The target was a SIMPL domain-containing protein from Flavobacterium.

Target sequence: MNRICLVLLIISCNLFAQNEQNNKPKISAIGVGTVTAFPNACQITIAFNHVKPTLREAINENQKTTNEVLKIVKKYVADSLDIKTSLISTNKSTRWDEKLNREVFIGFASSQKLIFTLKDIKRMQDFTEELLATKFNKIEKISYFNTEAFDFLKKAQELAVLDAIETTKRLAKTSEIKTGSIIYMQSNKSPNDNSGNRVETYQFESYGKGMGGKGVSSSGELINYVVSVTMYTEIIQ

Starting minibinder sequence: SEQEEKDKETKEYLDKIQKKLDNIEKAIDSGKLSEEEKEEYINVINFLMLALVSVKEQASEKFDKRIIKMAKEAKRLAKRLQ

Backbone model:
């Protein structure tokens, strides 16, 4: 072989290797794993907002109402680490006056949030009844979860892998093809990622915006901890 | 009017909650709930009570007596499940 034939052979080998790596015959499967559980805890955010003619009046009213709710919360939340209050935020409150074509001052606003975790969900009814007797601006957010969510997501991830493997086996058997090794696997989430798997309800805040089925749908149901896995398995002859 | 339409939506939302409470009461009255079913119903009641709090904050005060009555009914049902 002369040097020209060797160079062409080397170029061809590189093109085949790149082509094989990028276009390997494979089965693509998505597995889904689900673990269901009842919530055993919820995190609640209550928002306070008070507008008054003076800043001192706004702050005083905010402190009064926040302290009233906080007294109730402390009856039901034993660990002080499960209770968080924001700093008081203050602003001038204005509104656009269409007659005057300008913003007009309407008062000073004082705002605060109270965030807490109720770990004894059986006491929710007594807590909620006491809360109805107080004044606050709104329940801003409720996040239902189970304190064992890490273990449930870990189990769901394992189930997703098994489901992807079973799907691959079924596809290969039906098409009478043989498979080699798994060549790619990706989970859509980690068991440590709590941000995407809490069951949060915003139906309370969406009340009054056309309450179709959303305001009373399924929020008392089991929590689904779901993981999906994408898996590629090599096809062999 | 706009207020009359808002009050109609409020009434319809409270009516939906009331229907769910009525169904739970019927299930309790049957006397045949498993421990798992009892836990499920308690979770539904907790959601319904928090929905009532949200309505009270946003709706006309004319609904306050109804909301408080429904919350007490929900609490009573939860007590029967425990």
């Amino acid at each position: 072989m002369n040097r020209i034939c060797l160079v062409l052979l080397i170029i061809s080998c590189n093109l085949f290797a790149q082509n094989e790596q990028n276009n390997k015959p494979k089965i693509s499967a998505i597995g889904v794993g689900t673990v269901t559980a009842f919530p055993n805890a919820c995190q609640i955010t209550i928002a306070f907002n008070h507008v008054k003619p003076t800043l001192r009046e706004a702050i005083n009213e905010n402190q009064k109402t926040t302290n009233e709710v906080l007294k109730i919360v402390k009856k039901y939340v034993a660990d002080s680490l499960d209770i968080k209050t924001s700093l008081i935020s203050t602003n001038k409150s204005t509104r656009w006056d269409e007659k005057l074509n300008r913003e007009v001052f309407i008062g000073f606003a004082s705002s605060q949030k109270l965030i807490f975790t109720l770990k004894d969900i059986k006491r929710m009814q007594d807590f909620t009844e006491e809360l109805l007797a107080t004044k606050f601006n709104k329940i801003e957010k409720i996040s239902y979860f189970n304190t064992e969510a890490f273990d449930f997501l870990k189990k769901a991830q394992e189930l997703a892998v098994l489901d992807a493997i079973e799907t691959t086996k079924r596809l290969a058997k039906t098409s009478e093809i043989k498979t080699g090794s798994i060549i790619y696997m990706q989970s859509n989430k980690s068991p440590n990622d709590n941000s995407g798997n809490r069951v949060e309800t915003y139906q309370f805040e969406s009340y009054g915006k056309g309450m179709g089925g959303k305001g009373v749908s399924s929020s008392g149901e089991l929590i689904n901890y779901v993981v999906s896995v994408t898996m590629y398995t090599e096809i062999i002859q | 009017s706009e207020q009359e339409e808002k009050d109609k939506e409020t009434k319809e939302y409270l009516d939906k909650i009331q229907k769910k409470l009525d169904n739970i009461e019927k299930a309790i009255d049957s006397g045949k709930l498993s421990e798992e079913e009892k836990e499920e119903y308690i979770n539904v009641i907790n959601f319904l009570m928090l929905a009532l709090v949200s309505v009270k904050e946003q709706a006309s005060e004319k609904f306050d007596k109804r909301i408080i009555k429904m919350a007490k009914e929900a609490k009573r049902l939860a007590k029967r499940l425990q």

All structures and outcomes described here were computed, and none was confirmed by experiment.

The first step was L50A, in the binder's second helix, where Leu50 lay against the target's Met124, Ile142 and Phe204. Predicted binding after the edit was about the same as for the starting design. The variant could not be placed reliably on the target, so the contacts did not explain why losing so much hydrophobic side chain was tolerated. The starting sequence remained the working design.

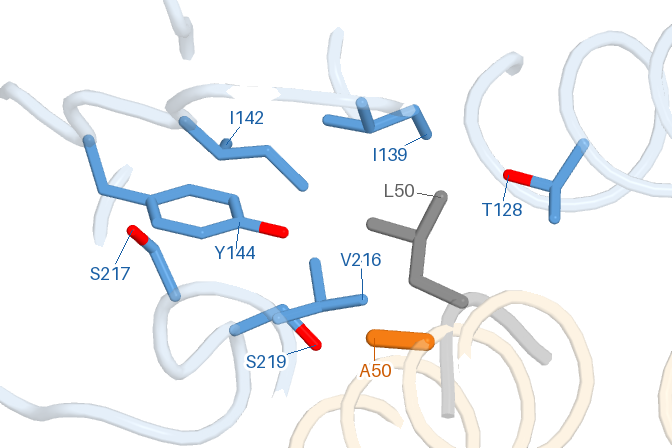
L50A, with the old side chain in gray, the new one in orange and target residues in blue, including Thr128, Ile139 and Ile142. In every panel, a dashed line is a polar contact in that particular model; the text counts only contacts that most of the models share.

A78L enlarged a small residue in the third helix that rested on the target's Gln125. In the model, the variant behaved as a weaker binder than the working design and was set aside. Its position on the target was uncertain, but one plausible reading is that leucine needed more room than this spot offered.

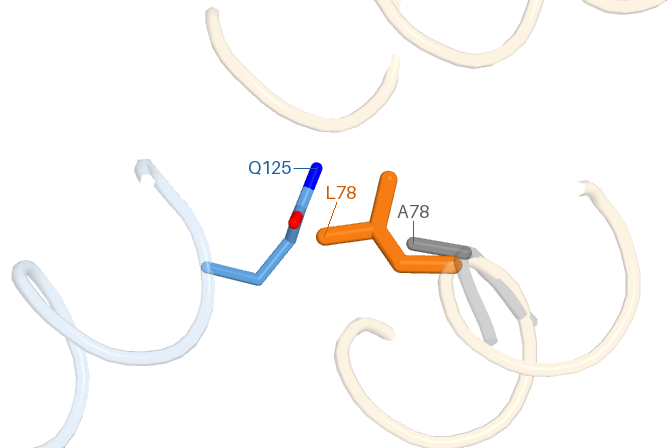
A78L laid onto the earlier design's pose, beside the target's Gln125.

E9V replaced a first-helix glutamate that only grazed the target's Met211. The modeled complex suggested essentially no change in binding, and the edit was not kept. Val9 settled against Met211, a natural pairing of nonpolar side chains. Elsewhere, the binder's Ser54 and Gln58 lost their hydrogen bonds to the target backbone at Phe204, and its Glu57 left the target's Lys138, so gains and losses may have cancelled.

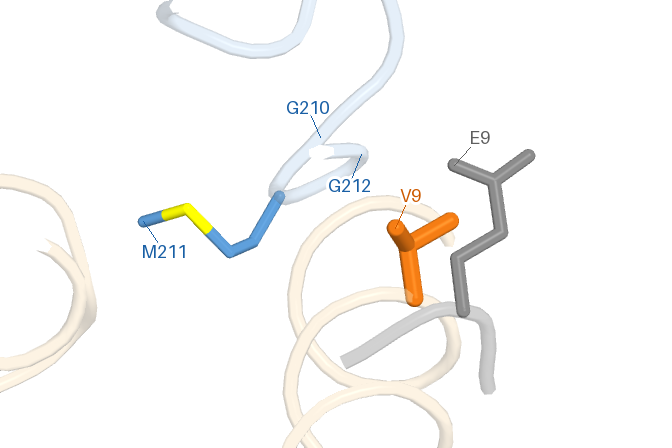
E9V with the target's Gly210, Met211 and Gly212.

Y13F removed the hydroxyl from a first-helix tyrosine that sat against the target's Tyr207, Met211 and Val216. Modeling suggested that the binder lost affinity, so Tyr13 stayed. No dependable arrangement of the complex emerged. Because phenylalanine keeps the aromatic ring, the hydroxyl presumably mattered, although no hydrogen bond partner had been identified for it.

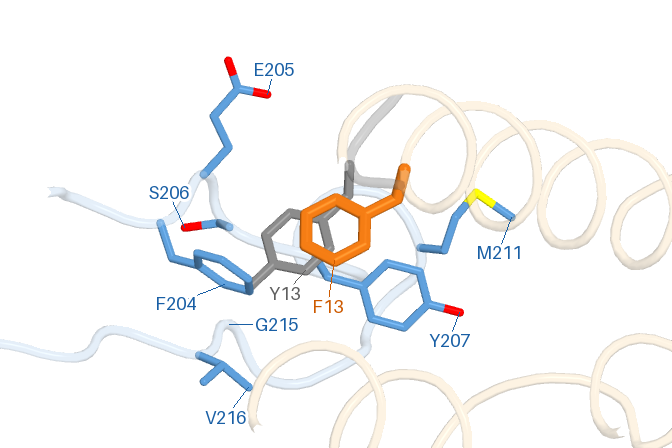
Y13F among target residues including Phe204, Tyr207, Met211 and Val216.

F47R put a long, positively charged side chain in the second helix, where Phe47 had contacted the target's Gln203, Val216 and Ser219. The edit was a large improvement for predicted binding, and the variant became the working design. Arg47 formed a salt bridge with the target's Glu221, while the binder's Val44 came against the target's Ser219. Arginine probably suited this patch because it could pair with an acidic group, which a phenyl ring cannot do.

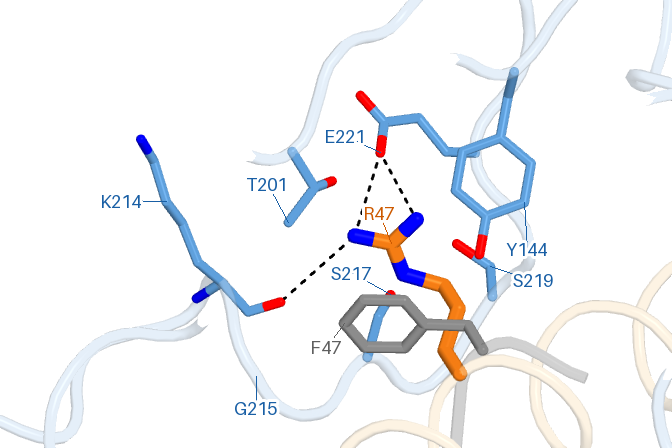
F47R with target residues including Tyr144, Ser219 and Glu221.

K75Q took the charge off a third-helix lysine that leaned on the target's Gln125 and formed salt bridges with its Asp126 and Glu129. Computed binding fell far below that of the working design, and the edit was dropped. Gln75 still reached the same target helix, hydrogen bonding to Asp126 and touching Glu129. A neutral amide was apparently a poor substitute for a positive charge next to these carboxylates.

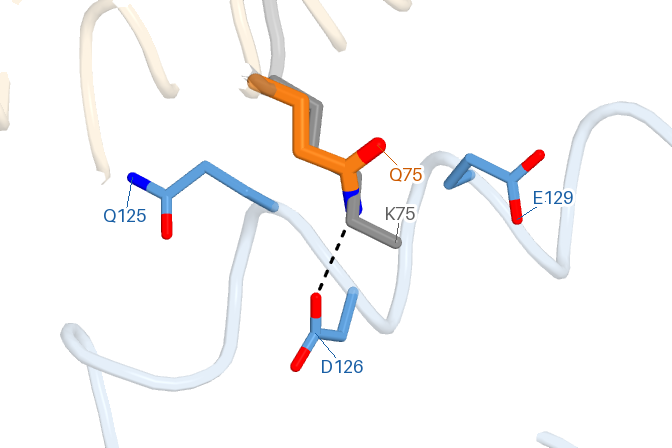
K75Q facing the target's Gln125, Asp126 and Glu129.

K75E reversed the charge of the same lysine, the partner of the target's Asp126 and Glu129. This variant was predicted to be a severely compromised binder, and Lys75 was retained. The model gave no trustworthy placement from which to read contacts. Chemically, glutamate would be expected to forfeit the salt bridges and to repel the acidic residues opposite.

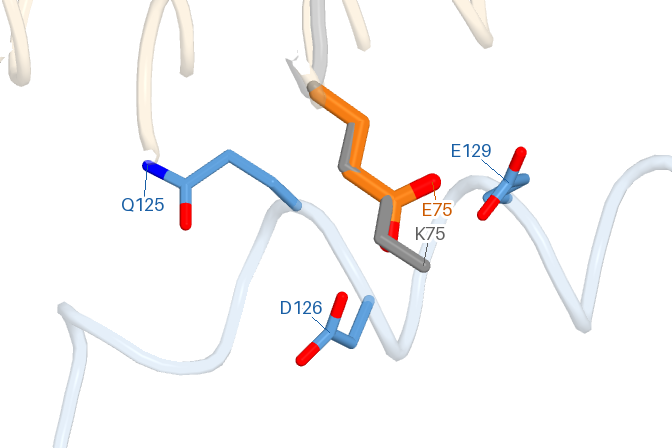
K75E laid onto the earlier design's pose, with the target's Gln125, Asp126 and Glu129.

E9G removed the side chain of the binder's Glu9, which in the working design now lay against the target's Gly208. The modeled complex pointed to tighter binding, and the edit was carried forward with F47R. Gly9 itself only brushed the target's Met211, but the binder's Glu5 and Val55 gained contacts with the target's Lys209 and Phe204, respectively. Valine had also removed the charge without benefit, albeit before F47R, so glycine's small size or flexibility may have let the target loop settle more favorably.

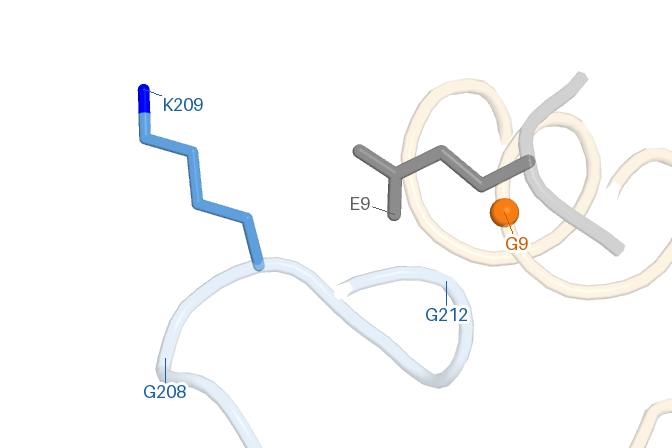
E9G beside the target's Gly208, Lys209 and Gly212.

E40Y introduced an aromatic ring in the second helix, where Glu40 touched the target's Phe38. Modeling indicated that the binder gained affinity, and the working design became E9G/E40Y/F47R. Tyr40 kept the contact with Phe38 and also reached the target's Gly220 and Glu221. The broad ring probably covered these loops better, and removing a negative charge near Glu221 may have helped too.

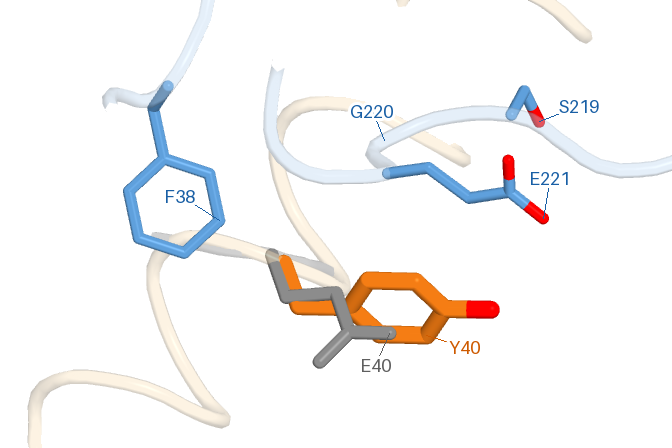
E40Y with the target's Phe38, Ser219, Gly220 and Glu221.

K6H altered a first-helix lysine that made only glancing contact with the target's Ser206, Tyr207, Lys209 and Met211. The edit was a setback for predicted binding and was not adopted. His6 rested on the target's Gly210, and the binder's Lys20 gained a hydrogen bond to the target's Tyr202. These additions did not explain the loss, a reminder that new contacts need not make a better interface.

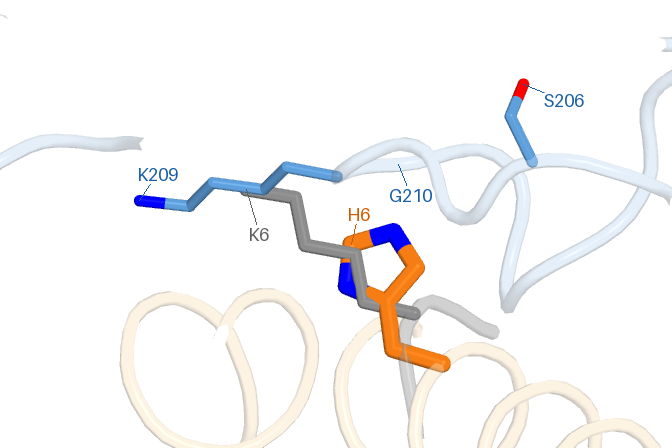
K6H near the target's Ser206, Lys209 and Gly210.

K75L put a hydrophobic side chain in place of the lysine that met the target's Gln125, Asp126 and Glu129. Modeled binding was sharply reduced, and the working design stood. Leu75 touched the same residues but could form no salt bridges, and the binder shifted on the target. Among other rearrangements, its Glu36 and Tyr40 left the target's Phe38, while its Met49 met the target's Glu129. Together with the glutamine and glutamate variants, this suggested that the positive charge at position 75 helped anchor the binder.

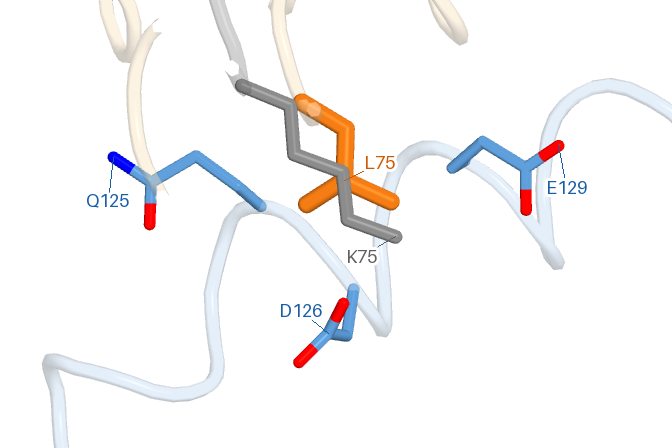
K75L opposite the target's Gln125, Asp126 and Glu129.

K56L changed a second-helix lysine that lay along the target's Leu132 and hydrogen bonded to its backbone. The variant behaved as a much weaker binder in the prediction and was discarded. Leu56 still touched Leu132, but the hydrogen bond was gone, and the binder's Val53 and Glu57 lost contact with the target's Thr128 and Lys135, respectively. Lysine offers both a nonpolar stem and a hydrogen bond donor at its tip, and leucine seemingly replaced only the stem.

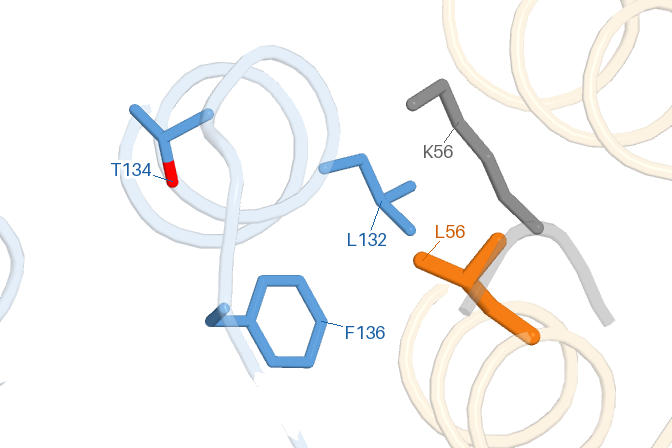
K56L with the target's Leu132, Thr134 and Phe136.

K6D reversed the charge of the binder's Lys6, at the fringe of the target loop around Tyr207 and Lys209. The modeled complex suggested binding comparable to the working design's, and the edit was left out. Asp6 only skimmed those same residues. The positive charge here therefore seemed dispensable, and the earlier result with histidine more likely reflected something particular to that side chain.

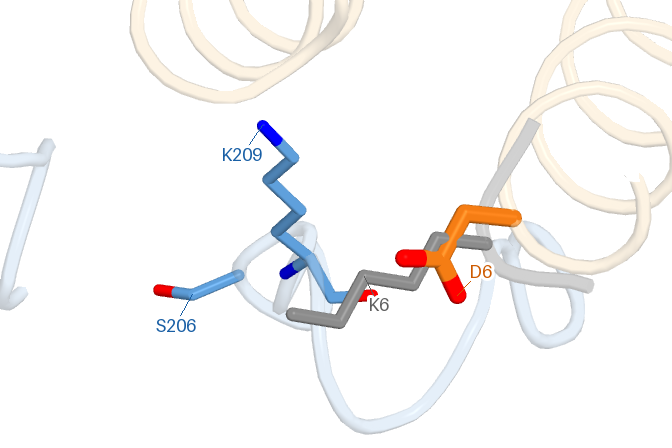
K6D near the target's Ser206 and Lys209.

A78T placed a branched, polar residue where the binder's Ala78 met the target's Gln125. According to the model, the binder lost affinity, so alanine was kept. Thr78 maintained the contact and even added a hydrogen bond to Gln125, so the contacts alone did not account for the result. Since leucine had also fared worse, the simplest inference was that this position preferred a very small side chain.

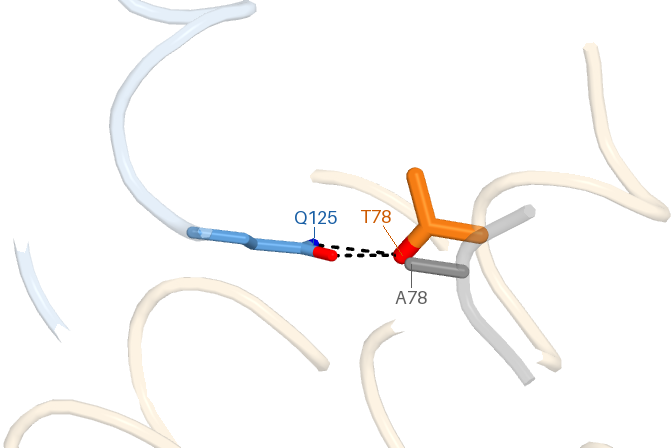
A78T beside the target's Gln125.

E39Q swapped an acid for its amide at a second-helix position resting on the target's Phe38. This was a neutral change for computed binding, and the working design kept Glu39. Gln39 lay against Phe38 as well, which suggested that the contact depended on the shape the side chains share and little on charge.

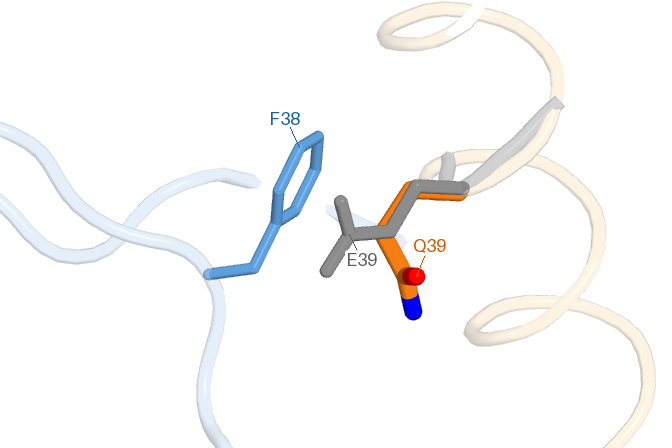
E39Q beside the target's Phe38.

I67Q made a hydrophobic third-helix residue polar, at a position with only marginal contact to the target's Leu132. Predicted binding dropped steeply, and the edit was rejected. Gln67 was just as peripheral, but the binder's Glu57 lost its contacts with the target's Lys135 and Phe136, including a backbone hydrogen bond, and met the target's Asn137 instead. The effect was probably indirect, with Ile67 perhaps supporting the helix packing that presented Glu57 to this loop.

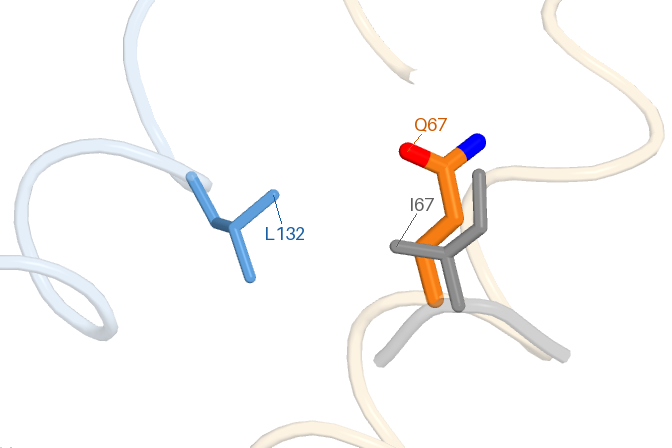
I67Q with the target's Leu132.

E12R reversed the charge of a first-helix glutamate that had no consistent contact with the target. The variant was modeled as a binder equivalent to the working design and was not taken forward. Arg12 reached the target's Gly212 and the binder's Arg47 touched the target's Gly220, while the binder's Lys75 came away from the target's Gln125. Unlike Arg47, the new arginine found no acidic partner on the target, which may be why it added little.

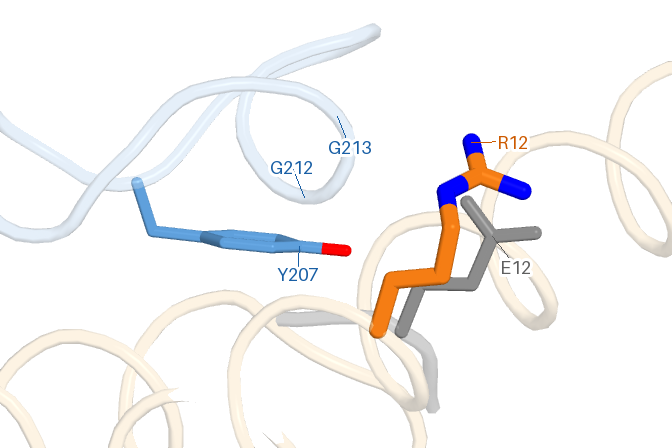
E12R with the target's Tyr207, Gly212 and Gly213.

The best design overall was E9G/E40Y/F47R, which had a confidently modeled interface and was predicted to bind far better than the starting design.

Final sequence: SEQEEKDKGTKEYLDKIQKKLDNIEKAIDSGKLSEEEKEYYINVINRLMLALVSVKEQASEKFDKRIIKMAKEAKRLAKRLQ

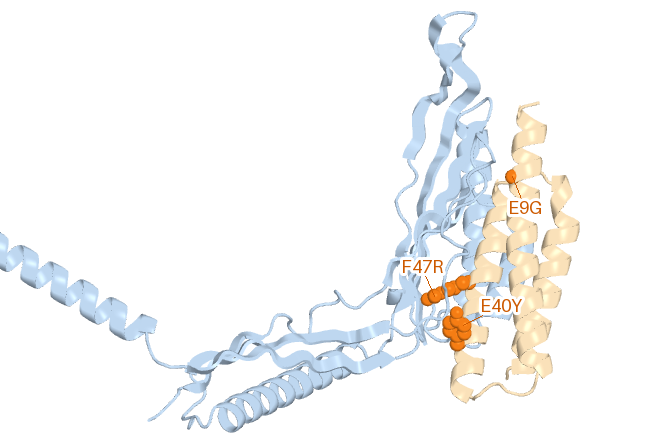
The whole final complex, with the target in pale blue, the binder in pale orange and the side chains that differ from the start as orange spheres.

For this target, the predictions chiefly favored positive charges with specific partners. The binder's Lys75 paired with the target's Asp126 and Glu129, and its Lys56 donated a hydrogen bond to the target backbone at Leu132. Binder position 47 favored arginine, whose partner on the target was Glu221 at first and Glu200 in the final complex, so the acidic neighborhood was more certain than the exact pairing. Against the target's loops, the predictions favored tyrosine at binder position 40, beside Phe38, and at position 13, finally beside Phe204 and Val216. They also favored small residues, glycine at 9 and alanine at 78, and a hydrophobic isoleucine at 67.

The binder's Met49, Leu50 and Val53 covered the target helix running from Met124 to Leu132, although the only edit among them, L50A, made little difference. Charge seemed to matter little at binder positions 6, 12 and 39. The changes to avoid, by these predictions, were removing or reversing the charge at 75, losing the hydrogen bond donor at 56 and making 67 polar, followed by enlarging 78, removing the hydroxyl at 13 and placing histidine at 6.